# Mutations in a nanobody designed against a Brassica pentacotripeptide-repeat protein

A helical arginine stood out on the target, the pentacotripeptide-repeat region of a Brassica PRORP domain-containing protein. The starting nanobody engaged it through a salt bridge, a hydrogen bond and aromatic packing.

Target sequence: MKNQGSGPNVYAYNALMSGMVKAGIINEAKTLLRKMEENGCSPDVNSHNIILNGFARTGALRRAIEMFEAMKRSGVIKRSGVIKPDGVTYNTLFGCFAHAGMFEEAARMMGEMEDKGFCV

Starting nanobody: DVQLVESGGGLVQPGGSLRLSCAASGDTIRGYVMGWYRQAPGKQRELVATILPNGGPYYADSVKGRFTISRDNAKNTVYLQMNSLRPEDTAVYYCNAFRGSSSSGISDYWGQGTLVTVSS

Predicted starting complex, target first:
Amino acid sequence: MKNQGSGPNVYAYNALMSGMVKAGIINEAKTLLRKMEENGCSPDVNSHNIILNGFARTGALRRAIEMFEAMKRSGVIKRSGVIKPDGVTYNTLFGCFAHAGMFEEAARMMGEMEDKGFCV
Amino acid sequence: DVQLVESGGGLVQPGGSLRLSCAASGDTIRGYVMGWYRQAPGKQRELVATILPNGGPYYADSVKGRFTISRDNAKNTVYLQMNSLRPEDTAVYYCNAFRGSSSSGISDYWGQGTLVTVSS
Repeated sequence: MKNQGSGPNVYAYNALMSGMVKAGIINEAKTLLRKMEENGCSPDVNSHNIILNGFARTGALRRAIEMFEAMKRSGVIKRSGVIKPDGVTYNTLFGCFAHAGMFEEAARMMGEMEDKGFCV
Repeated sequence: DVQLVESGGGLVQPGGSLRLSCAASGDTIRGYVMGWYRQAPGKQRELVATILPNGGPYYADSVKGRFTISRDNAKNTVYLQMNSLRPEDTAVYYCNAFRGSSSSGISDYWGQGTLVTVSS
């Protein structure tokens, strides 16, 4: 089913955020993520993964880690729903840790992926 | 635990340069994302620069092109070379050592700070 409203849908917002991340304006993309809910369009896990990947690939690893930990602690109380890390989230951080030379963290990430059943 | 001690702060005229040092003890910095943050009076602490274990740097837009972060793992020390200083760079500068994203959480250590004053 295509978007039935007059405003952008999740796919349109995600495309814009992805473009902003590629242009190096990641903080603005994160602001747009918050505005999605204000505009009646609930972010999905892909919306969050786009921003996470932006932080991870630019070397803002602290921000990526903080965002990941917040995603893990998201509660069911929030009106925007529960956004939990998925296989894409874990693979992004695993690759980021390995590239950065943080091999203990990469190994722990792999263990969490296995525990949650994301590995094939 | 990691103990961090900053040095090299002082009074400098606009357009001048300073080099900050952050000496670490208690553990090696090899596996840590090292960083410099600053806090001006009445402002929140903000990121200045980070450097990954593999040496990849990240800079806030306000300092890009003027500041250079580096690390010397053998000396267990991180540096911030600050060039073309402006009055708005006046702040207490804090060294940070950050790692983790596992079930055991985050390790996040801070120094006591060193004052940089840029004034004519």

This arginine, target R62, met D108, N96 and F98 of the binder's CDR3 loop. Numbering runs sequentially along each chain rather than following an antibody scheme. All structures and binding effects were computed, and only experiments could confirm them.

## L52N/S101W

L52N/S101W produced a predicted gain and became the working design. In CDR3, S101 had only grazed target E69 and E105, whereas tryptophan hydrogen-bonded to E69 and packed against F68, F97, E105, R108, M109 and E112. In CDR2, position 52 shifted from target L61 to A100. Burial of the large indole ring probably helped, although neither mutation was tested alone.

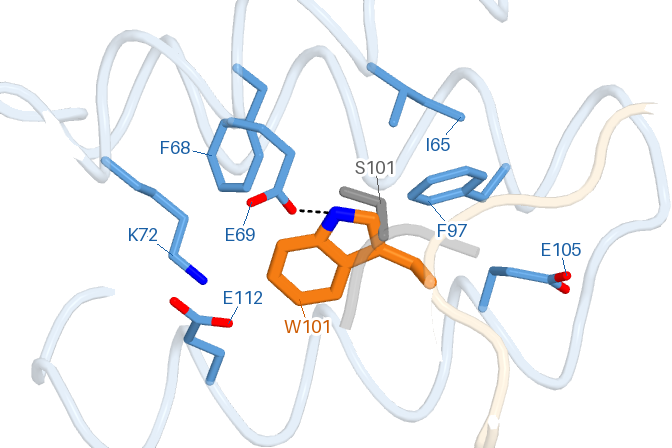
S101W near target F68, E69, F97 and E105, with the old side chain gray, the new one orange and target residues blue. The close-ups each come from a single predicted structure, whose polar contacts are dashed; the description keeps to bonds found in a majority of the models.

## Y58K

Y58K left predicted binding about the same and was not kept. The CDR2 tyrosine had covered target T58, G59 and A60, while lysine reached only G59, suggesting that the broader contact added little.

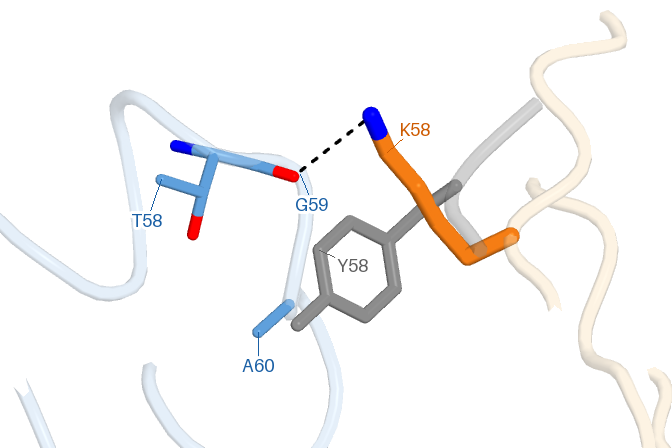
Y58K beside target T58, G59 and A60.

## N54Y/S102Y

A large predicted loss followed N54Y/S102Y. In CDR2, N54 had hydrogen-bonded to the backbone of target H99 and A100, while S102 in CDR3 had skimmed target E104, E105 and R108. The mutant could not be placed reliably, so crowding by the rings remained a conjecture.

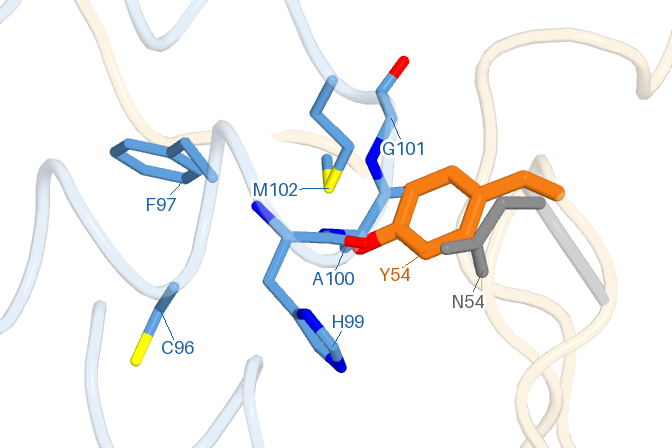
N54Y, laid onto the earlier design's pose, near target H99, A100 and M102.

## V33S/N54G

V33S/N54G was predicted to be roughly neutral and was set aside. Serine loosened the contact between CDR1 position 33 and target L61. Glycine lost the hydrogen bond to target H99 but kept the one to A100, which needed no side chain. A new hydrogen bond from binder Y37 to target R62 may have compensated.

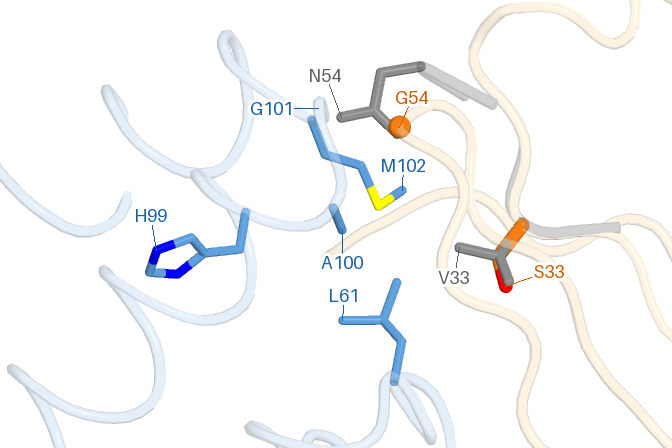
V33S/N54G with target L61, H99 and A100.

## V33M/P53I

V33M/P53I gave a predicted loss. V33 had rested against target L61, and P53 in CDR2 against target M102. Bulkier side chains or the removal of proline's rigidity may have disturbed this fit, but no dependable pose was available to check.

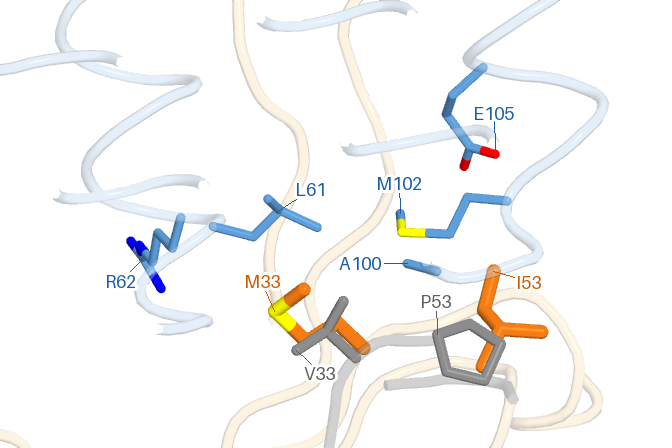
V33M/P53I near target L61, R62 and M102.

## R99Y

The CDR3 mutation R99Y caused a large predicted loss. Arginine had formed salt bridges with target E104 and E105, which a neutral tyrosine could not replace. The mutant's placement was uncertain, but the result suggested that positive charge mattered opposite this acidic patch.

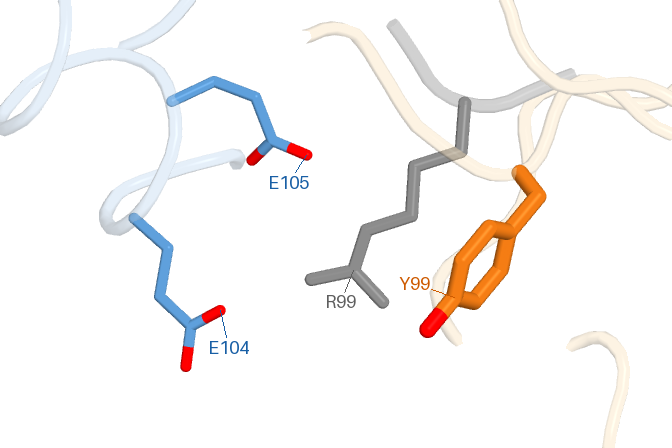
R99Y opposite target E104 and E105.

## W101E

W101E resulted in a predicted loss. Glutamate merely brushed target R108, giving up the tryptophan's extensive packing, and binder R99 lost its salt bridge to target E104. A short acidic side chain seemed poorly suited to a hydrophobic patch bordered by glutamates.

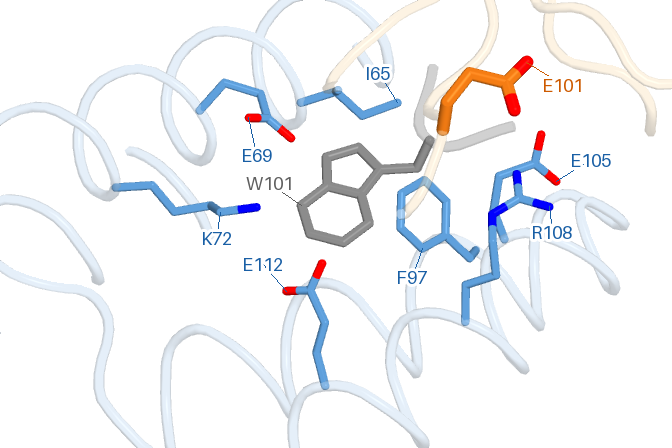
W101E among target E69, F97, E105 and R108.

## F98Y

F98Y brought a predicted gain and was carried forward. Both rings lay against target R62 and I65. Tyrosine's hydroxyl may have suited the polar surroundings, but the unchanged contacts did not explain the improvement.

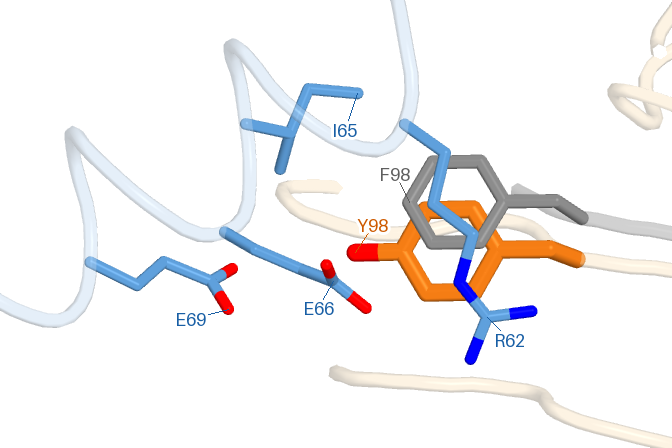
F98Y with target R62, I65, E66 and E69.

## S102F/I106G

For S102F/I106G, the prediction was a loss. Phenylalanine touched the target as lightly as serine had, and CDR3 position 106 made no lasting contact in either form. Hydrogen bonds from binder W101 to target R108 and binder S103 to target E104 disappeared, perhaps because the loop shifted.

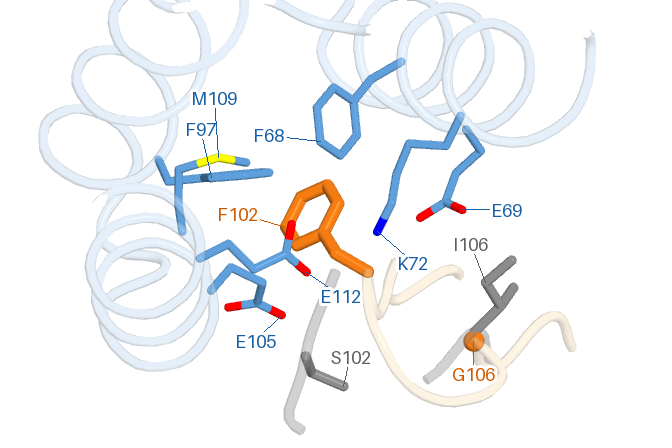
S102F/I106G near target E69, F97 and E105, with the old binder laid onto the new pose.

## N54K

N54K led to a predicted loss. Lysine kept the contacts with target A100 and reached G101, but lost the hydrogen bond to H99. Binder N52 and S103 also lost bonds to target G59 and E104, respectively, although binder S102 gained one to target R108. Since the glycine mutant had tolerated losing the H99 bond, the wider rearrangement seemed the likelier cause.

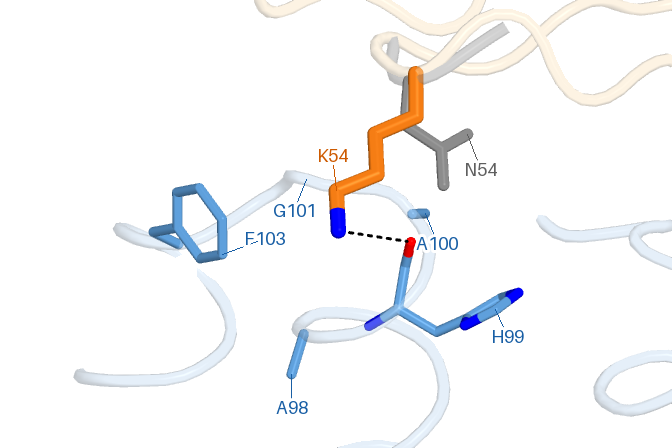
N54K beside target H99, A100 and G101.

## W101P/I106V

A predicted loss accompanied W101P/I106V. Of the tryptophan's target partners, proline retained only F97, and binder Y58 withdrew from target T58 and G59. Position 106 still lacked a stable contact. The missing indole offered a plausible explanation, consistent with W101E.

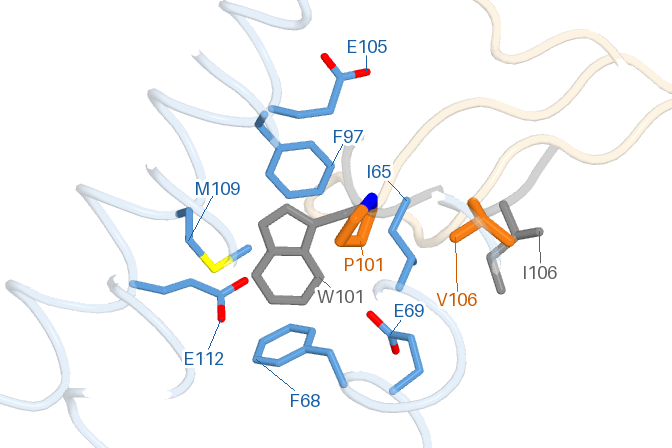
W101P/I106V near target F68, F97 and M109.

## W101V/S102N

W101V/S102N incurred a large predicted loss. Valine still met target F68, F97, E105 and M109, but not K72, R108 or E112, while binder N102 made a backbone hydrogen bond with target R108. Binder Y58 lost target T58 and G59, and binder S103 lost its bond to target E104. These contacts did not explain why the loss exceeded that of the proline mutant.

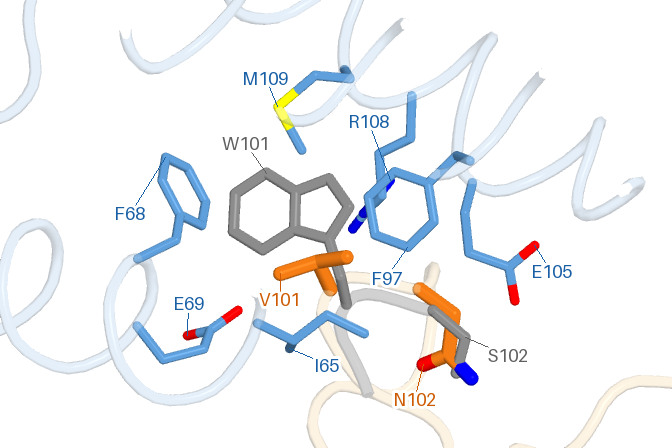
W101V/S102N with target F68, F97, R108 and M109.

## Y98E/S102E

With Y98E/S102E, the predicted loss was large. The ring that had lain against target R62 and I65 was gone, and no trustworthy pose emerged. Glutamate at binder position 102 may also have been repelled by target E104 and E105.

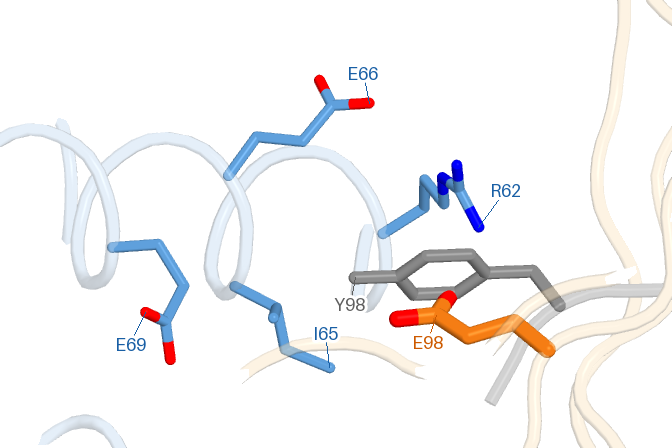
Y98E near target R62, I65 and E66.

## Y58Q/Y98Q

Y58Q/Y98Q showed a large predicted loss. Q58 hydrogen-bonded to the backbone of target T58 and Q98 to target R62, but Q98 no longer reached target I65, which binder I106 now touched. Binder N54 lost its backbone bond to target A100, and binder S103 its bond to target E104. The new polar contacts apparently could not offset these changes.

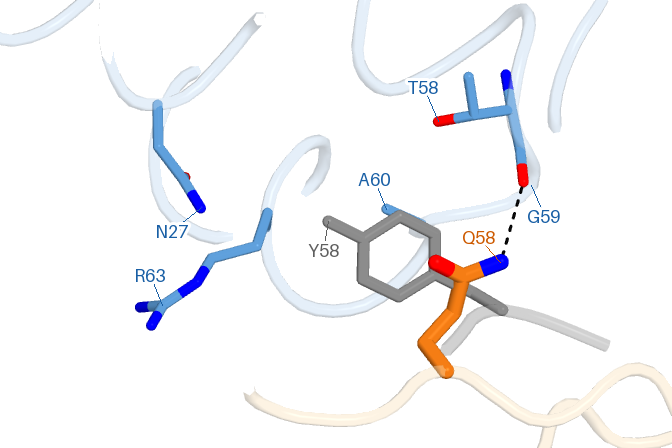
Y58Q beside target T58, G59, A60 and R63.

## N52F/S102R

The prediction for N52F/S102R was a large loss. N52 had hydrogen-bonded to the backbone of target G59 and leaned on L61, whereas binder S102 had made only glancing contact. A phenylalanine side chain could not supply that bond, but without a reliable pose or single mutants, the cause remained open.

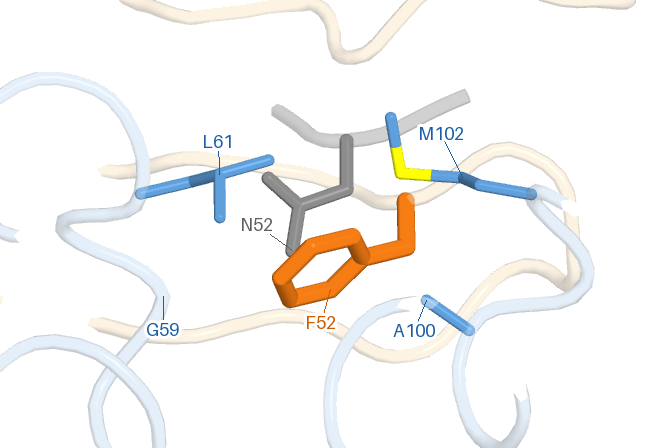
N52F among target G59, L61, A100 and M102.

## V33I/G100S

V33I/G100S yielded a predicted gain and became the working design. Isoleucine kept valine's contacts with target L61 and M102 and extended to R62. In CDR3, S100 only brushed target I65, F97 and E105, while elsewhere binder Y58 lost target G59. Fuller packing at position 33 may have helped, but the mutations were not tested separately.

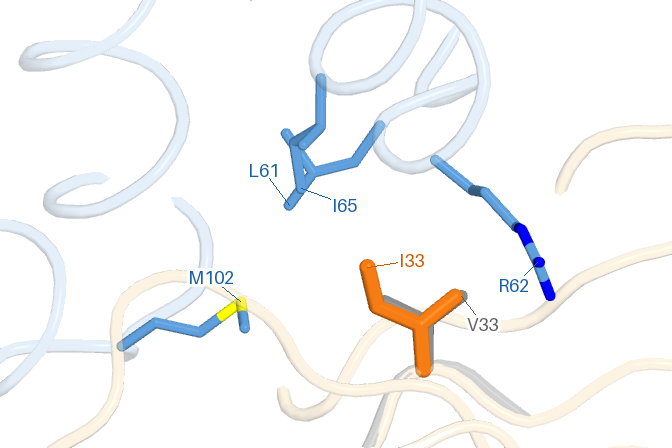
V33I with target L61, R62, I65 and M102.

## Y98H

Y98H registered a predicted loss. Histidine stayed against target R62 but lost I65, and new hydrogen bonds from binder D61 to target N27 and binder S102 to target R108 did not make up the difference. As with glutamine, failure to span target R62 and I65 was a plausible cause.

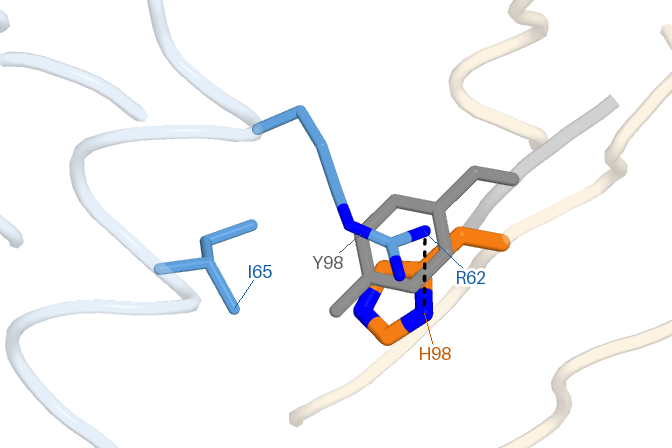
Y98H beside target R62 and I65.

## The final design and what the predictions favored

The best design combined V33I/L52N/F98Y/G100S/W101 substitutions, the last replacing the original S101. It showed a large predicted gain over the start, with moderate confidence in its modelled interface.

Final sequence: DVQLVESGGGLVQPGGSLRLSCAASGDTIRGYIMGWYRQAPGKQRELVATINPNGGPYYADSVKGRFTISRDNAKNTVYLQMNSLRPEDTAVYYCNAYRSWSSSGISDYWGQGTLVTVSS

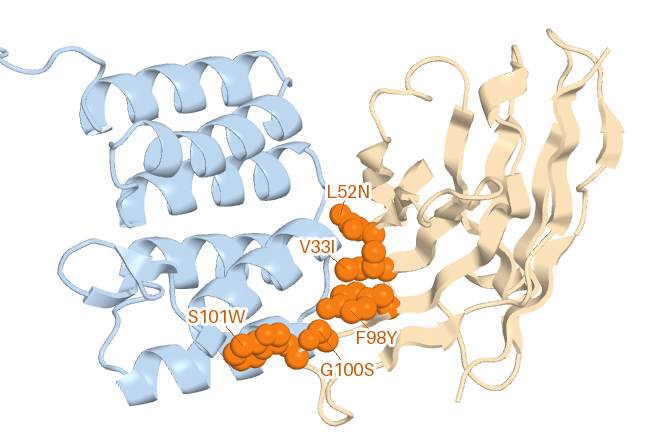
The final complex, with the target pale blue, the binder pale orange and side chains that differ from the start as orange spheres.

In CDR3, the predictions favored tryptophan at 101 against target F68, F97 and M109, and arginine at 99 opposite target E104 and E105. Binder position 98 did best with a six-membered aromatic ring, preferably tyrosine, spanning target R62 and I65. Binder N96 and D108 also held target R62, but were never varied.

In the other loops, the favored design had isoleucine at 33 and proline at 53 against target M102, with small polar asparagines at 52 and 54 bonding to the target backbone. Binder position 58 tolerated lysine.

The predictions disfavored smaller side chains at binder positions 98 and 101, removal of the charge at 99, and lysine at 54. Mutants with aromatic residues at 52 or 54, or any tested replacement of S102, also fared poorly, although each carried a second mutation that could have been responsible.